Side-chain swaps in a minibinder against a Marfavirus protease inhibitor

The target is a protease inhibitor from Marfavirus, or possibly one domain of it: MSVTGKTFKLTDEKFKEYLGRYSTIAEVFVECNPTNLPFKVLACDEGGNILAIEIPGGKVLRADEDELSEYWCIFLDTAYNRDMPGFHLVEADPVVAPSEEETGYYVLTVNKDSKAILGPLTSKDAYEFAERQALNAVPEVVVQVLKIEATASVEVKFK

The starting minibinder: GKTIEETIAQLVKMMQYPGNREMVVDFHIYIRYEFPEKFDEIIKEAQKQLPEDIAKELLAKANQ

Predicted starting complex, target first:
């Protein structure tokens, strides 16, 4: 039975391991899902290995594409088999409040000679991170939460 | 569950993708749990289907 359309999250133990960012998949996953929110399975292969997922906020991760070009699959089917050692995906309820989980927030930290930007984040994550940054900052540092209100895009084809 | 043939095929495919090689240790745990008396045979059969350098890496991971 395919798990396509089902919603999973990493177990807390596995997510803690992912926070170490020792693999490309862990780094990519944490970057787009820093609070381990449940994600939706978009596609599986014939063996039930997960090929694509949708993170809350609409980010899609696909094996064999972009950042994950060296991966045939994002998760093995054994990851969601609760009867097996190495189980690390738990079925979960979908994220229900899209407006509260909307991404598009960024945290800009400005120091005298440098700027850093973190995002996209949800509103909750952006404000939590900004608060921690501000509490630990020297007075010259400015921490701002930015919301993207509109995006202009252009399709450019080369070759 | 997977058959022994399906398990061998999956090991071979994982070793051909550099990112998924990181997951082979977890898949070995599954194989030891599901086919404890066939583990060495499964590794050996998968090695036959891989280039020599990749087959050596598979064996090294199996010994972790």
């Amino acid at each position: 039975m395919s798990v396509t359309g089902k919603t999973f999250k990493l177990t807390d133990e596995k997510f803690k391991e992912y926070l170490g960012r020792y693999s490309t998949i862990a780094e990519v996953f944490v970057e787009c899902n820093p609070t381990n929110l449940p994600f939706k399975v978009l596609a599986c292969d014939e063996g039930g290995n997960i090929l694509a997922i949708e993170i809350p906020g609409g980010k899609v991760l696909r094996a064999d594409e972009d950042e994950l070009s060296e991966y045939w699959c994002i998760f093995l089917d054994t990851a969601y088999n609760r009867d097996m050692p190495g189980f690390h995906l738990v079925e979960a309820d979908p994220v229900v409040a899209p407006s509260e989980e909307e991404t598009g927030y960024y945290v800009l930290t400005v120091n005298k000679d440098s700027k850093a930007i973190l995002g996209p984040l949800t509103s909750k994550d952006a404000y939590e991170f900004a608060e921690r940054q501000a509490l630990n900052a020297v007075p010259e540092v400015v921490v701002q939460v930015l919301k993207i209100e509109a995006t202009a895009s252009v399709e450019v084809k080369f070759k | 569950g997977k058959t022994i043939e399906e398990t061998i095929a999956q090991l071979v495919k994982m070793m051909q993708y550099p990112g998924n090689r990181e997951m082979v240790v977890d898949f070995h745990i599954y194989i030891r749990y599901e086919f404890p008396e066939k583990f060495d045979e499964i590794i050996k059969e998968a090695q036959k289907q891989l280039p020599e350098d990749i087959a050596k890496e598979l064996l090294a991971k199996a010994n972790q």

All structures and binding effects here are predictions, and none is an experimental measurement.

1. We begin with two swaps in the binder's second helix, Pro18→Gly and Tyr33→Asp. The variant comes out behind in the prediction, so the starting design remains our baseline. Pro18 rests against the target's Glu70, and Tyr33 against its Met84 and Pro85. Glycine only grazes Glu70, and aspartate only grazes Pro85. Both swaps give up packing surface, and either could account for the drop.

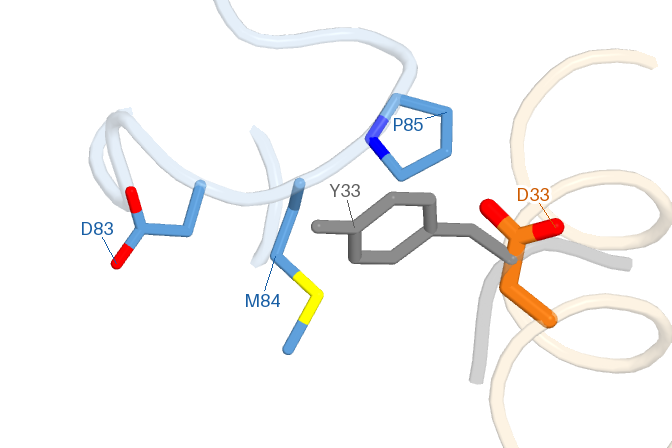
Tyr33→Asp beside the target's Asp83, Met84 and Pro85, with the old side chain gray, the new one orange and target residues blue. The close-ups each come from a single predicted structure, whose polar contacts are dashed; the text follows the consensus of the predictions, so the two can differ.

2. Next come Gln10→Ile, Asn20→Ile and Tyr30→Thr, which together rank far worse. In the baseline, Gln10 hydrogen-bonds to the target's Asn49 and lies against Trp72. Asn20 packs against Tyr71 and Trp72 and bonds to the backbone of Trp72 and Cys73, while Tyr30 touches Thr78 and Met84. The variant cannot be placed reliably on the target. Isoleucine's side chain cannot replace those hydrogen bonds, which is one plausible cause.

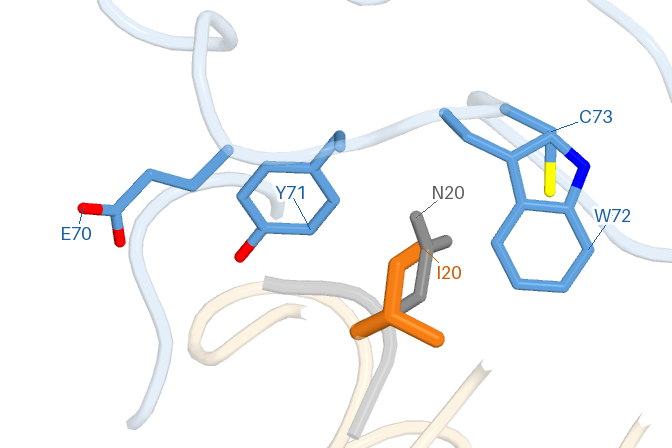
Asn20→Ile next to target residues Glu70, Tyr71, Trp72 and Cys73.

3. Tyr30→Asp, on its own, comes out far ahead in the prediction and becomes the baseline. Where tyrosine simply leans on the target's Thr78 and Met84, aspartate hydrogen-bonds to Thr78 and to the backbone of Gly86, and still touches Met84. The binder's Tyr33 loses its Met84 contact here. We can infer that this site suits a short hydrogen-bond acceptor more than a bulky ring.

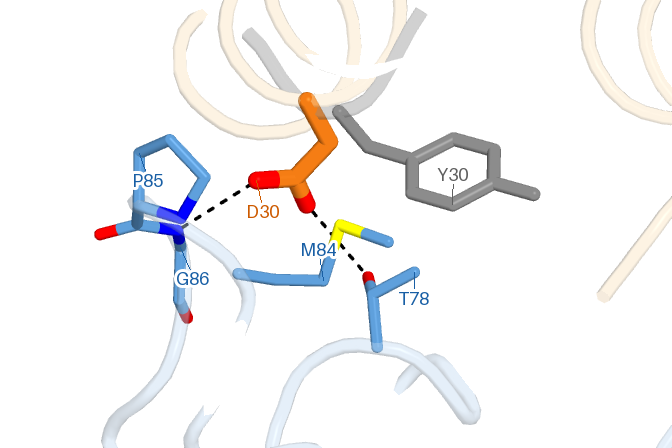
Tyr30→Asp with the target's Thr78, Met84, Pro85 and Gly86.

4. Staying in the second helix, we take Asp26→Asn, His28→Lys and Ile29→Leu. This variant ranks better, and all three swaps carry forward. Position 26 gives up a salt bridge to the target's Lys14 and now hardly reaches it. Leu29 sits against Pro85, as isoleucine does, and position 28 has no lasting target contact either way. These contacts do not explain the gain, although the salt bridge appears dispensable.

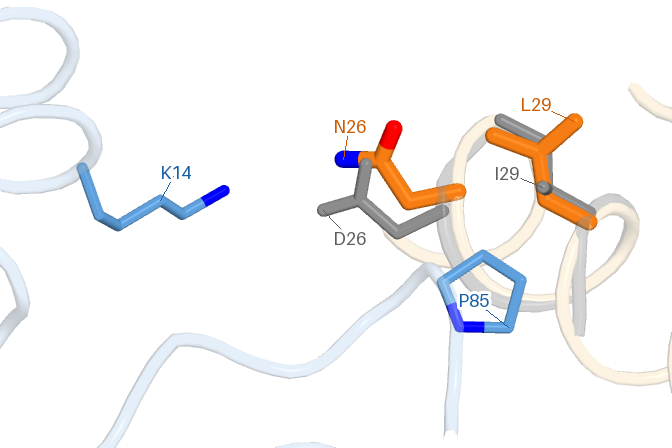
Asp26→Asn and Ile29→Leu, shown with the target's Lys14 and Pro85.

5. With Lys2→His and Asn26→Ala, the prediction comes out about level, and the baseline stays. Lys2, in a loop at the binder's start, forms a salt bridge with the target's Asp77. Histidine hydrogen-bonds to the same residue and packs against it, perhaps a fair exchange. Alanine at 26 loses only a faint touch on Lys14.

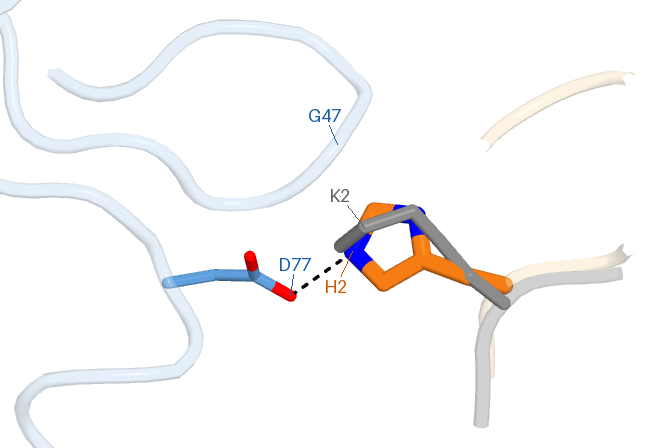
Lys2→His near Gly47 and Asp77 of the target.

6. Now Lys2→His is combined with Gln10→Tyr and Gly19→Met, and the variant falls far behind in the prediction. His2 again bonds to the target's Asp77. Tyr10, in the first helix, keeps the Asn49 bond and packs against Asn49, Trp72 and Leu76. Met19 touches Glu70 and Tyr71, but glycine's backbone-to-backbone hydrogen bond with Glu70 is gone. The binder's Pro18 also leaves Glu70, and its Met23 shifts from Tyr71 to Cys73. Added bulk may be disturbing a close fit.

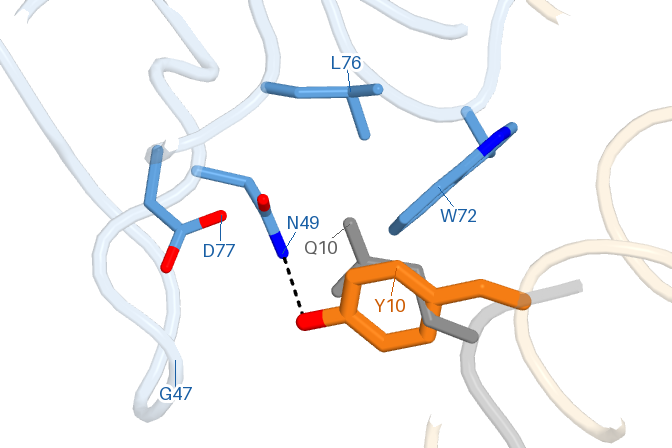
Gln10→Tyr among the target's Asn49, Trp72, Leu76 and Asp77.

7. The pair Tyr17→Lys and Gly19→Phe ranks far worse than the baseline, with no dependable binding arrangement. Tyr17, in the loop between the first two helices, normally spreads across the target's Glu70, Tyr71 and Trp72. Lysine lacks that flat face, and phenylalanine adds a ring where the two backbones meet. Either could be responsible.

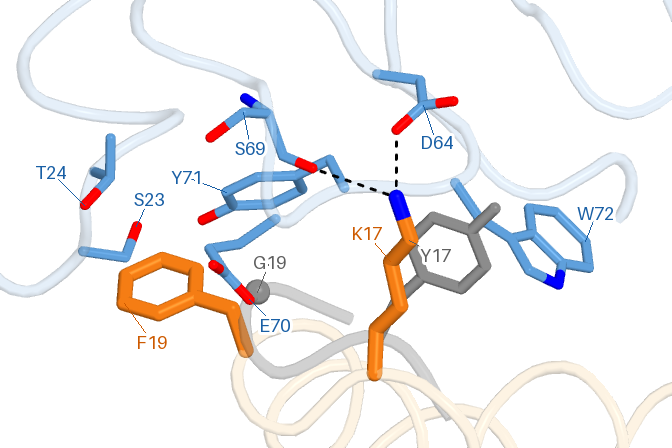
Tyr17→Lys and Gly19→Phe by the target's Glu70, Tyr71 and Trp72.

8. Take Lys13→Ser, Tyr17→Leu and Met23→Ile together, and the variant lands far behind in the prediction. In the baseline, Lys13 lies along the target's Trp72, Tyr17 covers Glu70 through Trp72, and Met23 reaches Tyr71 and Leu76. No trustworthy pose emerges after the swaps. Each replacement is shorter, so they may collectively leave this aromatic patch poorly covered.

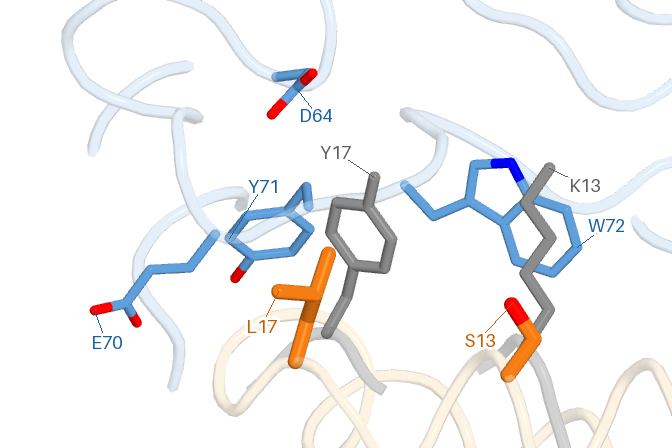
Tyr17→Leu and Lys13→Ser with target residues Asp64, Glu70, Tyr71 and Trp72.

9. Ile31→Val and Phe35→His come out ahead in the prediction, and both join the baseline. Position 31 is in the binder's second helix and 35 is in the loop after it. Neither holds a contact with the target, before or after. An effect on the binder's own fold is possible, but the interface offers no explanation.

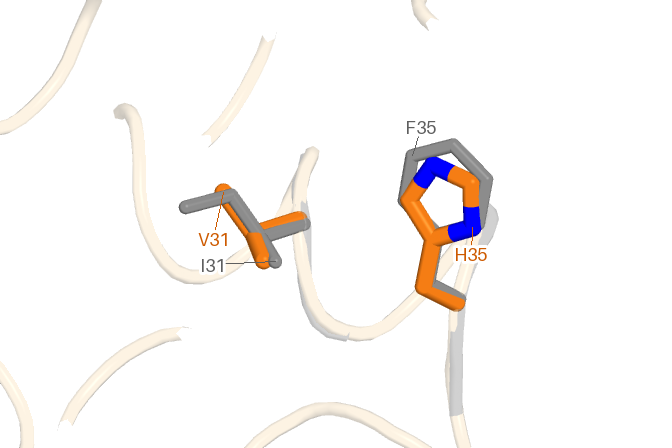
Ile31→Val and Phe35→His, with no target residue near enough to draw.

10. For Tyr17→Met with Pro18→Glu, the ranking is worse. Methionine keeps tyrosine's contacts with the target's Glu70, Tyr71 and Trp72, and the binder's Lys13 gains a hydrogen bond involving the backbone with Trp72. But where proline packs against Glu70, Glu18 brings a second negative charge close. Repulsion is a likely contributor, though we cannot separate it from the loss of the ring.

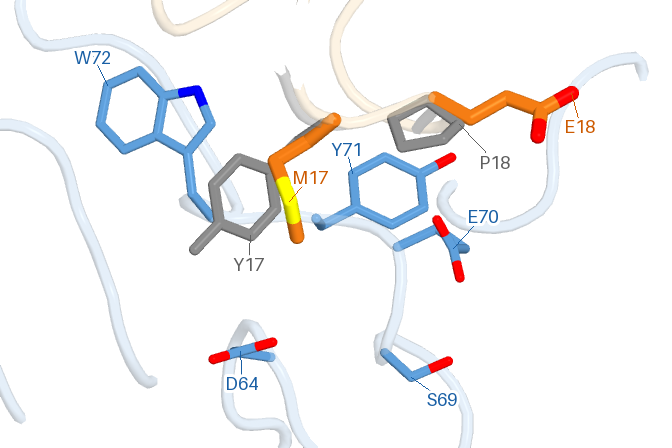
Tyr17→Met and Pro18→Glu facing the target's Glu70, Tyr71 and Trp72.

11. Lys13→Ala plus Gly19→Ile ranks far worse, and the binder finds no convincing placement. Alanine removes most of the chain that lies on the target's Trp72. Isoleucine puts a branched side chain beside the backbone bond to Glu70. Crowding at 19 would fit variants 6 and 7 as well, but the swap at 13 may share the blame.

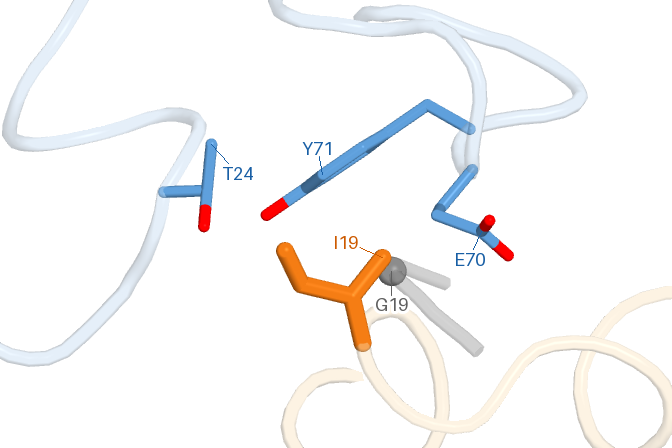
Gly19→Ile near Thr24, Glu70 and Tyr71 of the target.

12. Asn26→Ala, this time alone, leaves the ranking essentially unchanged, and we keep asparagine. In the present baseline, Asn26 hydrogen-bonds to the backbone of the target's Gly86, whereas alanine makes no persistent contact. That bond apparently adds little to predicted binding.

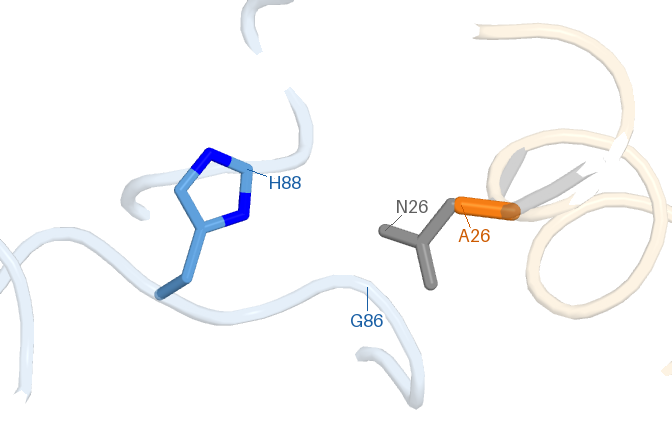
Asn26→Ala beside the target's Gly86 and His88.

13. A variant carrying Met23→Ile, Phe27→Gln and Asp30→His comes out far behind in the prediction. Ile23 loses methionine's hold on the target's Tyr71 and Leu76, and Gln27 only brushes Leu76, where phenylalanine packs. His30 touches Thr78 but loses both of aspartate's hydrogen bonds and the Met84 contact. The binder's Tyr17 picks up Asp64, which seems small compensation for losses along the second helix.

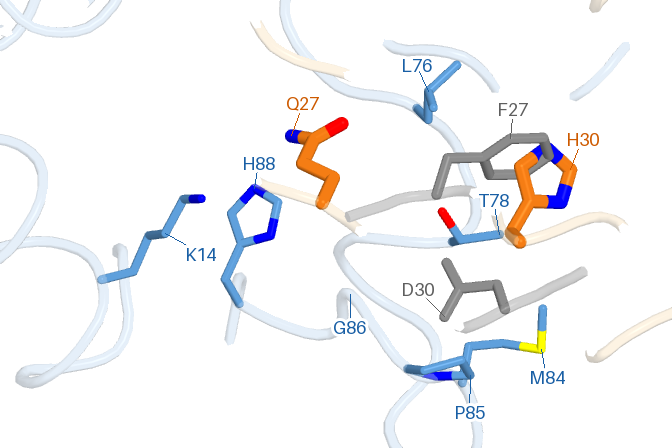
Asp30→His and Phe27→Gln with the target's Leu76, Thr78, Met84 and Gly86.

14. Here the swaps are Phe27→Ser and Leu29→Ile, and the design ranks worse. Position 29 stays against the target's Pro85. Serine scarcely reaches Leu76, however, and the binder's Met23 loses that residue too. Poorer hydrophobic cover of Leu76 is the likelier cause, although the return to isoleucine may also matter.

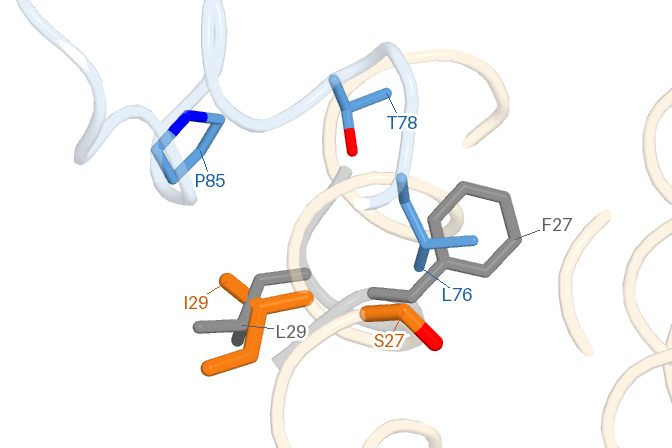
Phe27→Ser and Leu29→Ile near target residues Leu76, Thr78 and Pro85.

15. Gly19→Phe, Asn26→Gln and Phe27→Gln put the variant far behind in the prediction. Phe19 keeps the backbone bond to the target's Glu70 and adds packing with Thr24, Glu70 and Tyr71. Gln26 touches Gly86 without asparagine's bond, and Gln27 still meets Leu76. The contacts hardly explain so large a drop. Strain at 19 or a polar group against Leu76 might.

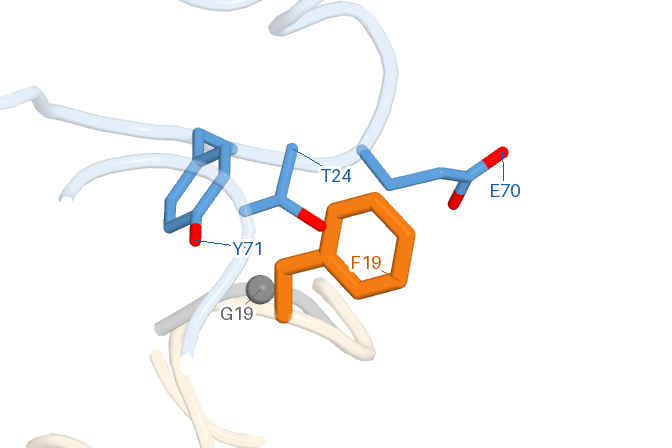
Gly19→Phe against the target's Thr24, Glu70 and Tyr71.

16. The single swap Phe27→Tyr ranks about the same as the baseline, which we keep. Both rings pack against the target's Leu76. The site seems to tolerate the extra hydroxyl without gaining from it.

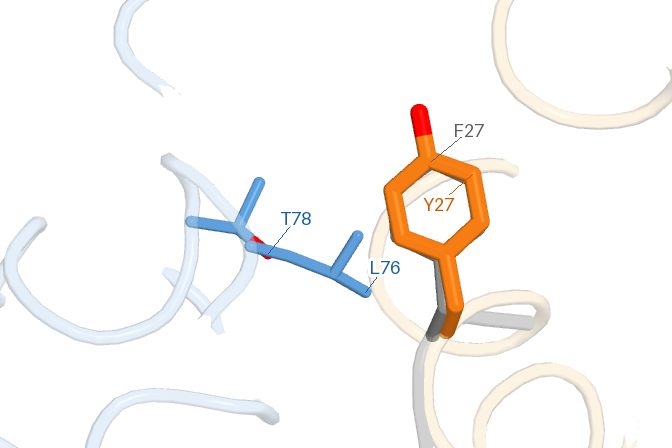
Phe27→Tyr with Leu76 and Thr78 of the target.

The best design overall is variant 9, which carries Asp26→Asn, His28→Lys, Ile29→Leu, Tyr30→Asp, Ile31→Val and Phe35→His. It ranks far better than the start, and its interface is predicted with confidence.

Its sequence: GKTIEETIAQLVKMMQYPGNREMVVNFKLDVRYEHPEKFDEIIKEAQKQLPEDIAKELLAKANQ

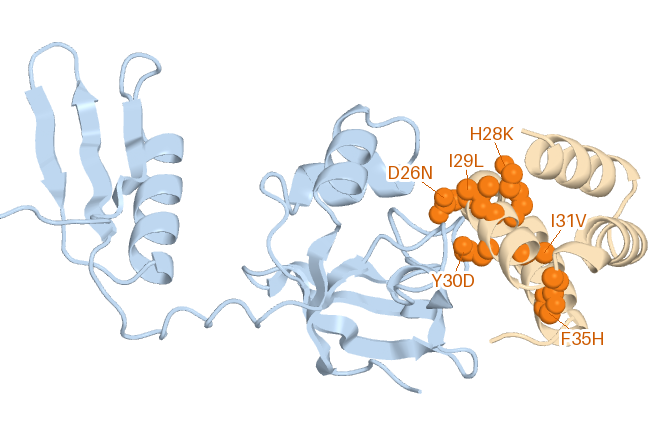
The final complex, with the target pale blue, the binder pale orange and the side chains that differ from the start as orange spheres.

So what do the predictions favor against this target? Around its Glu70, Tyr71, Trp72 and Leu76, they favor a close fit. The binder's Lys13, Met14, Tyr17 and Met23 supply long or flat packing surfaces, Pro18 rests on Glu70, and Gly19 and Asn20 bond to the target's backbone. Gln10 and Lys2 add polar links to Asn49 and Asp77. At 27, an aromatic ring suits Leu76, and either phenylalanine or tyrosine serves.

Around the target's Thr78 and Met84 through Gly86, the clearest preference is for aspartate at binder position 30, the only gain traced to a single swap. Leu29, Tyr33 and Glu34 pack alongside it in the final design, while position 26 accepts asparagine or alanine.

The predictions argue against bulk at 19, a negative charge at 18, shorter side chains at 13 and 23, and nonaromatic residues at 17 and 27. They also discourage giving up the hydrogen bonds at 20 and 30. These cautions come mostly from combined swaps, so they are less certain position by position.